The target is a bacterial HNH nuclease domain-containing protein.

Target sequence: MSFLSELVRERVRLRAANRCEYCLSHQDYILGRLQIDHIQPLAVGGLNTEDNLCLACELCNQYKWKQTVGLDPESGEVVPLFNPRNQRWREHFNWSPEGIEIIGITACGRATIGALRLNNNLAVIVRKNWVQAGWHPPN

Starting minibinder sequence: QHKITDEEHLGILKAIRELLEAVDEGEDVQAARDRYMAGPYGHFEGSGLFSPAALRDPARVRWYIAFMDNVIPDLEEVVRR

All structures and mutation effects described here were inferred from computer predictions rather than measured.

The first step, K3I, near the binder's N-terminus, made predicted binding stronger. The lysine had only grazed target Q62 and Y63, whereas isoleucine packed against target Y63 and R117, and binder Q1 gained a hydrogen bond to the Y63 backbone. An uncharged side chain probably sat more comfortably beside the arginine. K3I was carried forward.

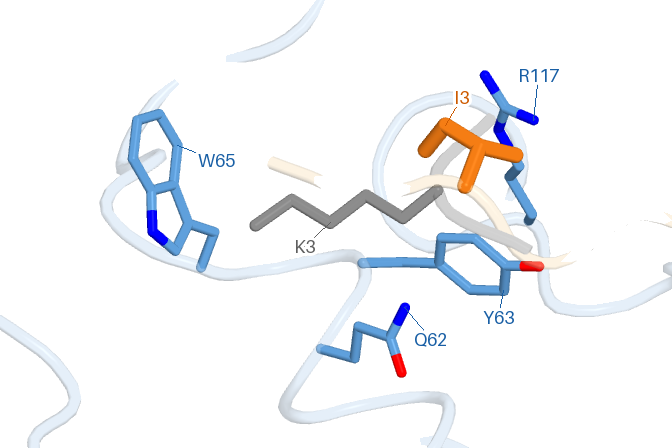
K3I, with the old side chain in gray, the new one in orange, and target Q62, Y63, W65 and R117 in blue. Here and below, any dashes link polar atoms that lie close in one sampled model; a bond that most other predictions lack is treated as absent in the text.

D6Y+N70Q, in binder helices 1 and 4, came out far behind in the prediction. D6 had packed against and hydrogen-bonded to target N121, while N70 had only brushed target N129. The variant could not be placed reliably on the target. Losing the aspartate's bond was a plausible cause, though neither mutation was tested alone.

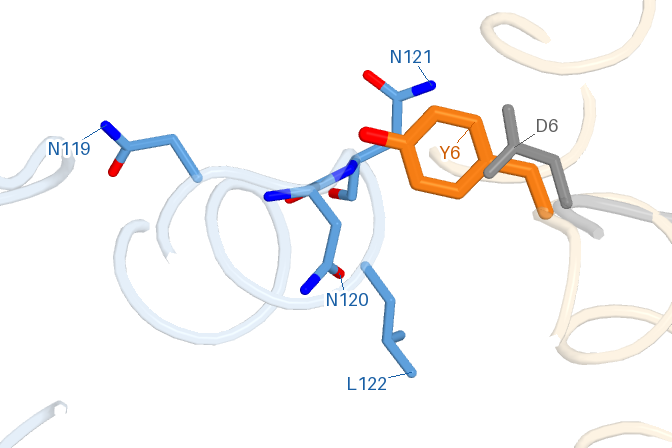
D6Y, laid onto the earlier design's pose, near target N119, N120, N121 and L122.

With D74Y, in helix 4, predicted binding was much weaker. The aspartate had rested on target I125 and formed a salt bridge with target K128. Tyrosine removed the charge and added bulk, either of which might have mattered, but the model gave no dependable arrangement to inspect.

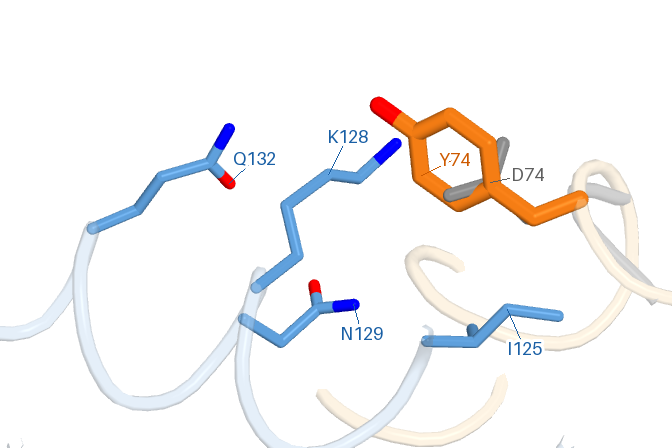
D74Y, superimposed on the earlier pose, with target I125, K128, N129 and Q132.

I3Y left predicted binding about the same. Tyrosine kept the packing against target R117 but not against Y63, while elsewhere binder F44 met target E58. The ring offered no evident net benefit, so isoleucine stayed.

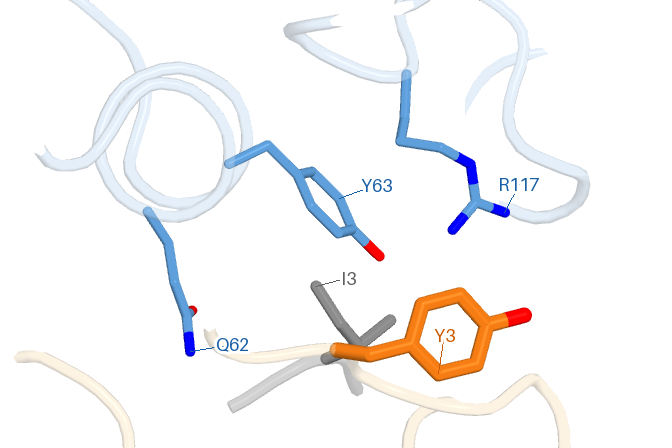
I3Y beside target Q62, Y63 and R117.

The next step, F50P, in a binder loop, came out far ahead in the prediction. Phenylalanine had packed against target L31, which proline hardly reached, but the backbone of binder G48 gained a hydrogen bond to target E58. Proline restricts backbone rotation and may have favored a loop shape that fitted better. F50P joined K3I in the best design so far.

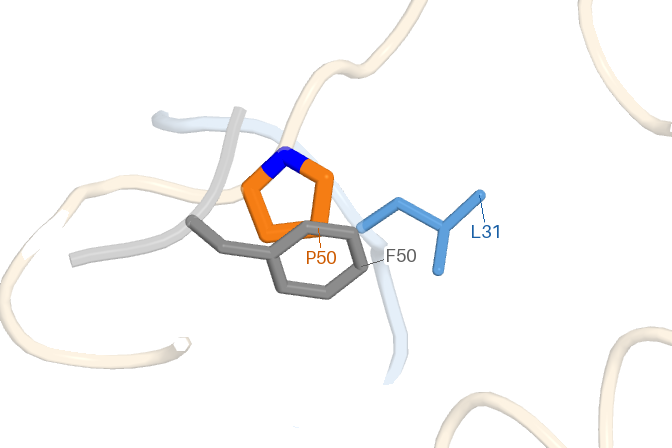
F50P with target L31.

Predicted binding was essentially unchanged by L49V, in the same loop. Leucine had only skimmed target L31 and G32, and valine did likewise while also grazing target E58. With so little packing at stake, side-chain shape apparently mattered little. Leucine was retained.

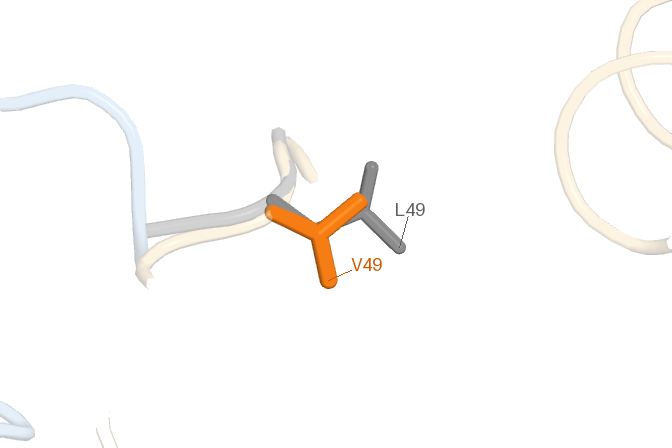
L49V, with no target residue close enough to be drawn.

E45Y came out level in the prediction and was not kept. The loop glutamate had lain just within reach of target Q62, and tyrosine made only glancing contact with target E58 and Q62. An aromatic ring usually needs a surface to lie against, and this one seemed to find little.

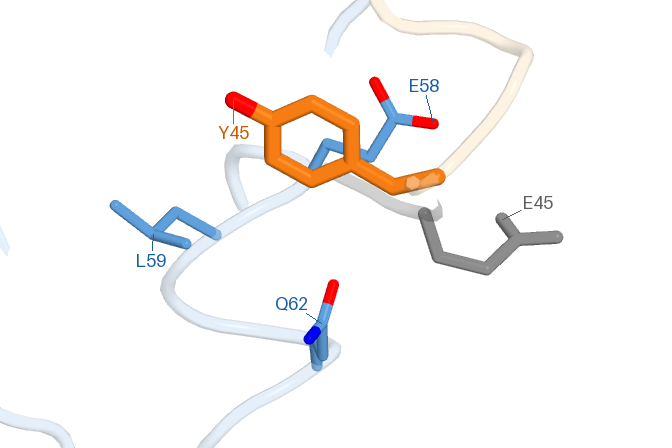
E45Y near target E58, L59 and Q62.

In helix 1, H9I made no appreciable difference to predicted binding. Histidine had packed against target L122, and isoleucine reached target L59 as well. The binder's N-terminal contacts also shifted: I4 gained packing but lost its backbone hydrogen bond to target Y63, and I3 left target R117. Gains and losses may have cancelled, and H9 remained.

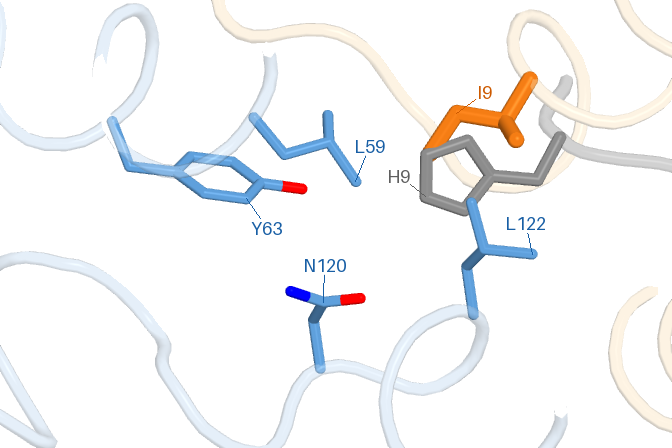
H9I among target L59, Y63, N120 and L122.

H9F+S51D roughly matched the best design so far in the prediction. Phenylalanine added target L59 to the existing L122 contact. In the loop, aspartate preserved serine's packing against target R33 and formed a salt bridge with it. Both looked chemically suitable, so the contacts did not explain the lack of gain. Neither was adopted.

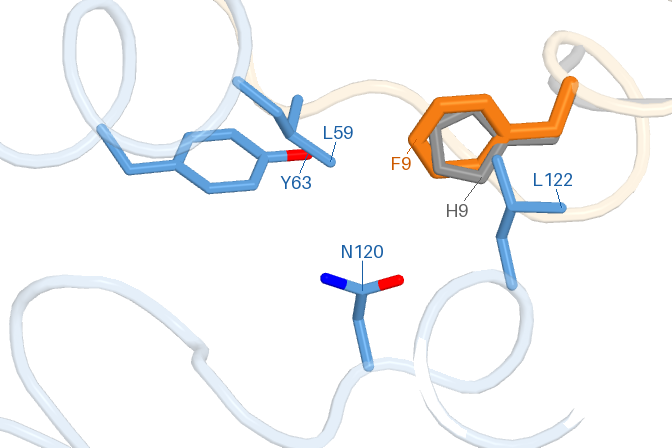
H9F among target L59, Y63, N120 and L122.

After L75F, in helix 4, predicted binding stayed much as it was. Leucine had rested on target I125, and the larger ring extended to target N121 and L122. Among other shifts, however, binder D6 stopped packing against N121 and binder I4 lost its backbone bond to target Y63. The ring seemed to trade some contacts for others, and leucine stayed.

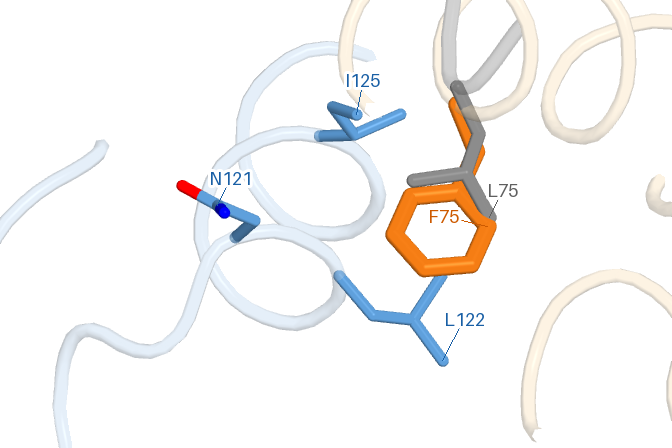
L75F against target N121, L122 and I125.

Y64A+M68L, also in helix 4, strengthened predicted binding. Both original residues had packed against target L31; leucine continued to do so, while alanine largely withdrew. Binder F67 now reached L31, binder W63 packed against target I30, and binder R60 gained a hydrogen bond to the I30 backbone. Removing the tyrosine may have let its neighbors settle closer, although the benefit could not be assigned to either mutation. Both were carried forward.

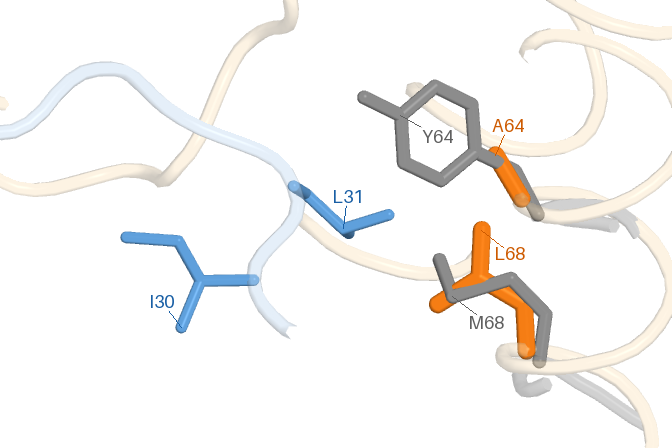
Y64A+M68L with target I30 and L31.

The loop mutation S47R came out neither ahead nor behind in the prediction. Serine had scarcely met target E58, whereas arginine lay against target L59 and Q62 and hydrogen-bonded to the latter. Meanwhile binder G48 lost its backbone bond to target G32, and binder S51 left target R33, possibly offsetting the gain. Serine was retained.

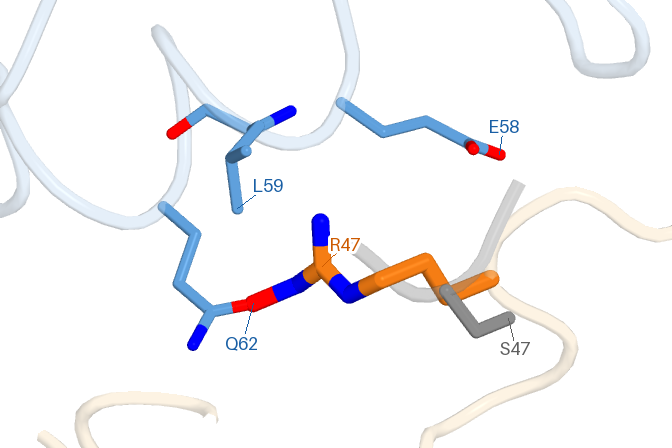
S47R near target E58, L59 and Q62.

With G46N+G48N, predicted binding held steady. N46 packed against target E58 and L59, which glycine had only brushed. N48 packed against target L31 and kept the backbone bond to E58, but lost the one to target G32. Added packing again appeared to cost backbone pairing, and the glycines stayed.

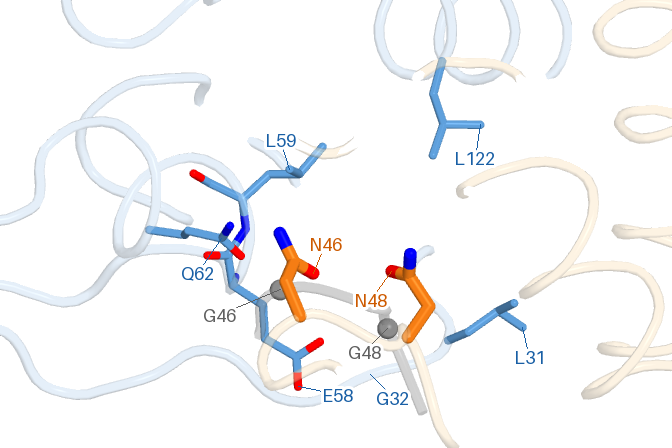
G46N+G48N with target L31, G32, E58, L59, Q62 and L122.

I4Y+A64Y finished about even in the prediction and was not adopted. Y4 preserved the backbone bond to target Y63 and added packing against target L59. The restored Y64 lay against target L31 again, while binder R60 and W63 lost their contacts with target I30 and binder F67 left L31. This supported the idea that Y64 held its neighbors away. Either Y4 compensated, or those contacts mattered less than L68 did; this step could not settle the question.

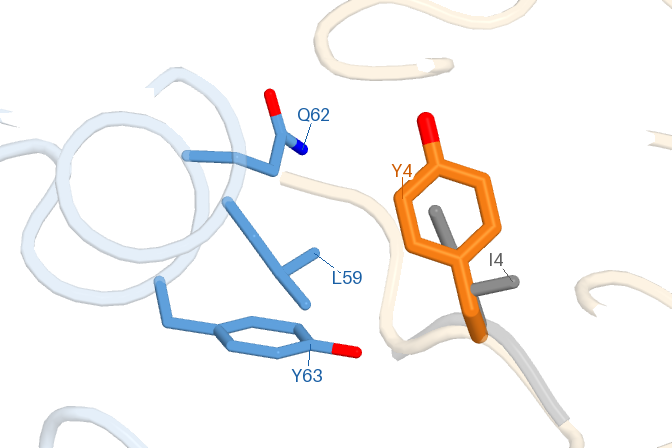
I4Y beside target L59, Q62 and Y63.

Predicted binding was weaker with H9V+R60L. Valine maintained histidine's packing against target L122, but leucine could not replace arginine's hydrogen bonds to the backbone of target D28 and I30, and found no stable contact. The backbone bonds from binder H2 to target Q62 and binder G48 to target G32 also disappeared. Since position 9 had tolerated other hydrophobic residues, R60L was the likelier cause, though it was not isolated.

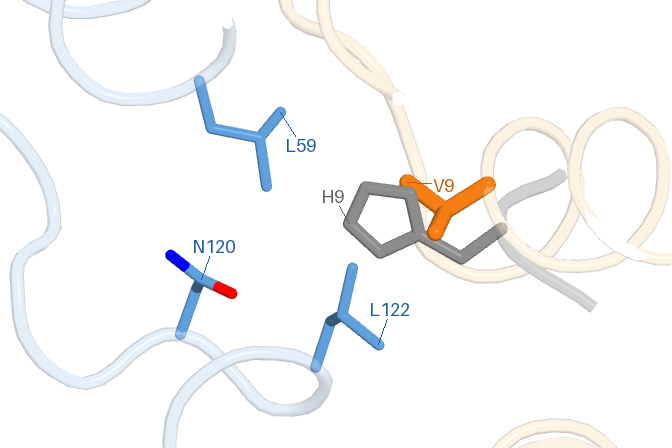
H9V near target L59, N120 and L122.

D6K+R60Y fell far behind in the prediction. It replaced both the aspartate bonded to target N121 and the arginine bonded to the backbone of target D28 and I30, and the resulting complex was too uncertain to interpret. Both positions had figured in earlier setbacks, suggesting that their polar contacts mattered, but always alongside another mutation.

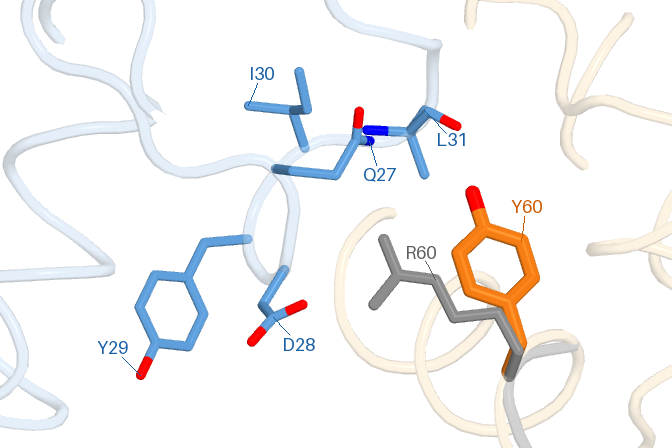
R60Y, laid onto the earlier design's pose, with target Q27, D28, Y29, I30 and L31.

G46K had little effect on predicted binding and was not kept. Where glycine had made only faint contacts, lysine packed against target Q35 and E58, but binder G48 lost its backbone bond to target G32. The exchange resembled those seen with S47R and G46N+G48N.

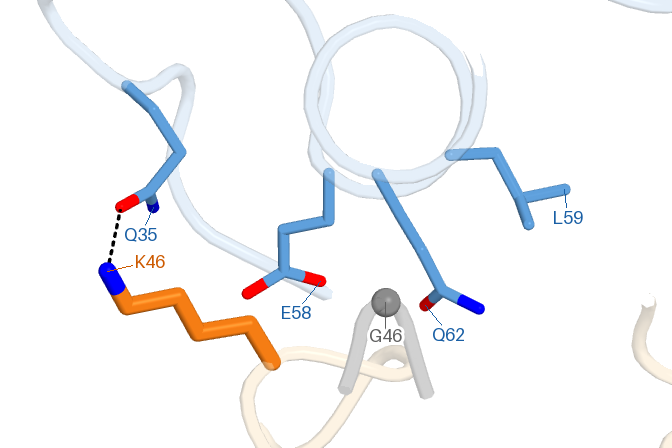
G46K near target Q35, E58, L59 and Q62.

The best design overall carried K3I+F50P+Y64A+M68L. Its predicted binding was much stronger than that of the starting design, and its interface was modelled with confidence.

Final sequence: QHIITDEEHLGILKAIRELLEAVDEGEDVQAARDRYMAGPYGHFEGSGLPSPAALRDPARVRWAIAFLDNVIPDLEEVVRR

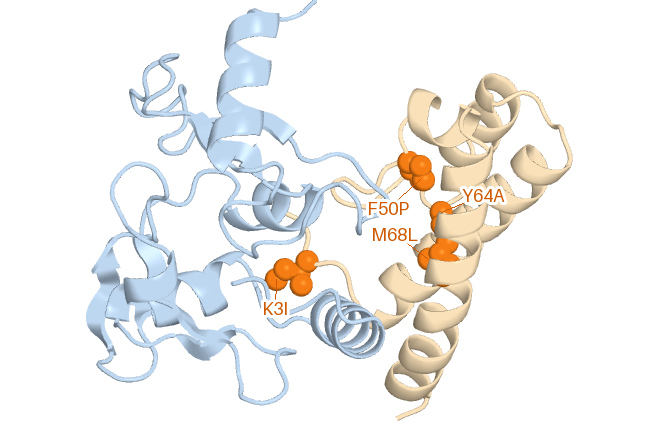
The final complex, with the target in pale blue, the binder in pale orange and side chains that differ from the start as orange spheres.

For this target, the predictions favored hydrophobic packing flanked by hydrogen bonds, many involving backbone. Binder helix 4 supplied most of the packing: aromatic W63 and F67 and aliphatic L68 covered target Y29 to L31, while F67, V71, L75 and V78 lined the target helix bearing N121, I125 and V126. A small residue at binder position 64 did well when paired with leucine at 68. At the binder's N-terminus, isoleucine or tyrosine at position 3 suited target R117 better than lysine, beside backbone bonds to target Q62 and Y63. In the binder loop, proline at 50 was strongly preferred to phenylalanine, with G48 bonding to target G32 and E58.

The predictions also favored keeping the binder's aspartate at 6 facing target N121, its arginine at 60 facing the backbone of target D28 and I30, and its aspartate at 74 against target I125, although the salt bridge to target K128 was absent from the final model. They argued against tyrosine at 74 and, less directly, against replacing D6 or R60. Larger side chains at binder positions 45 to 48 or 75, and hydrophobic ones at 9, brought no predicted advantage, as new contacts often came with the loss of existing ones.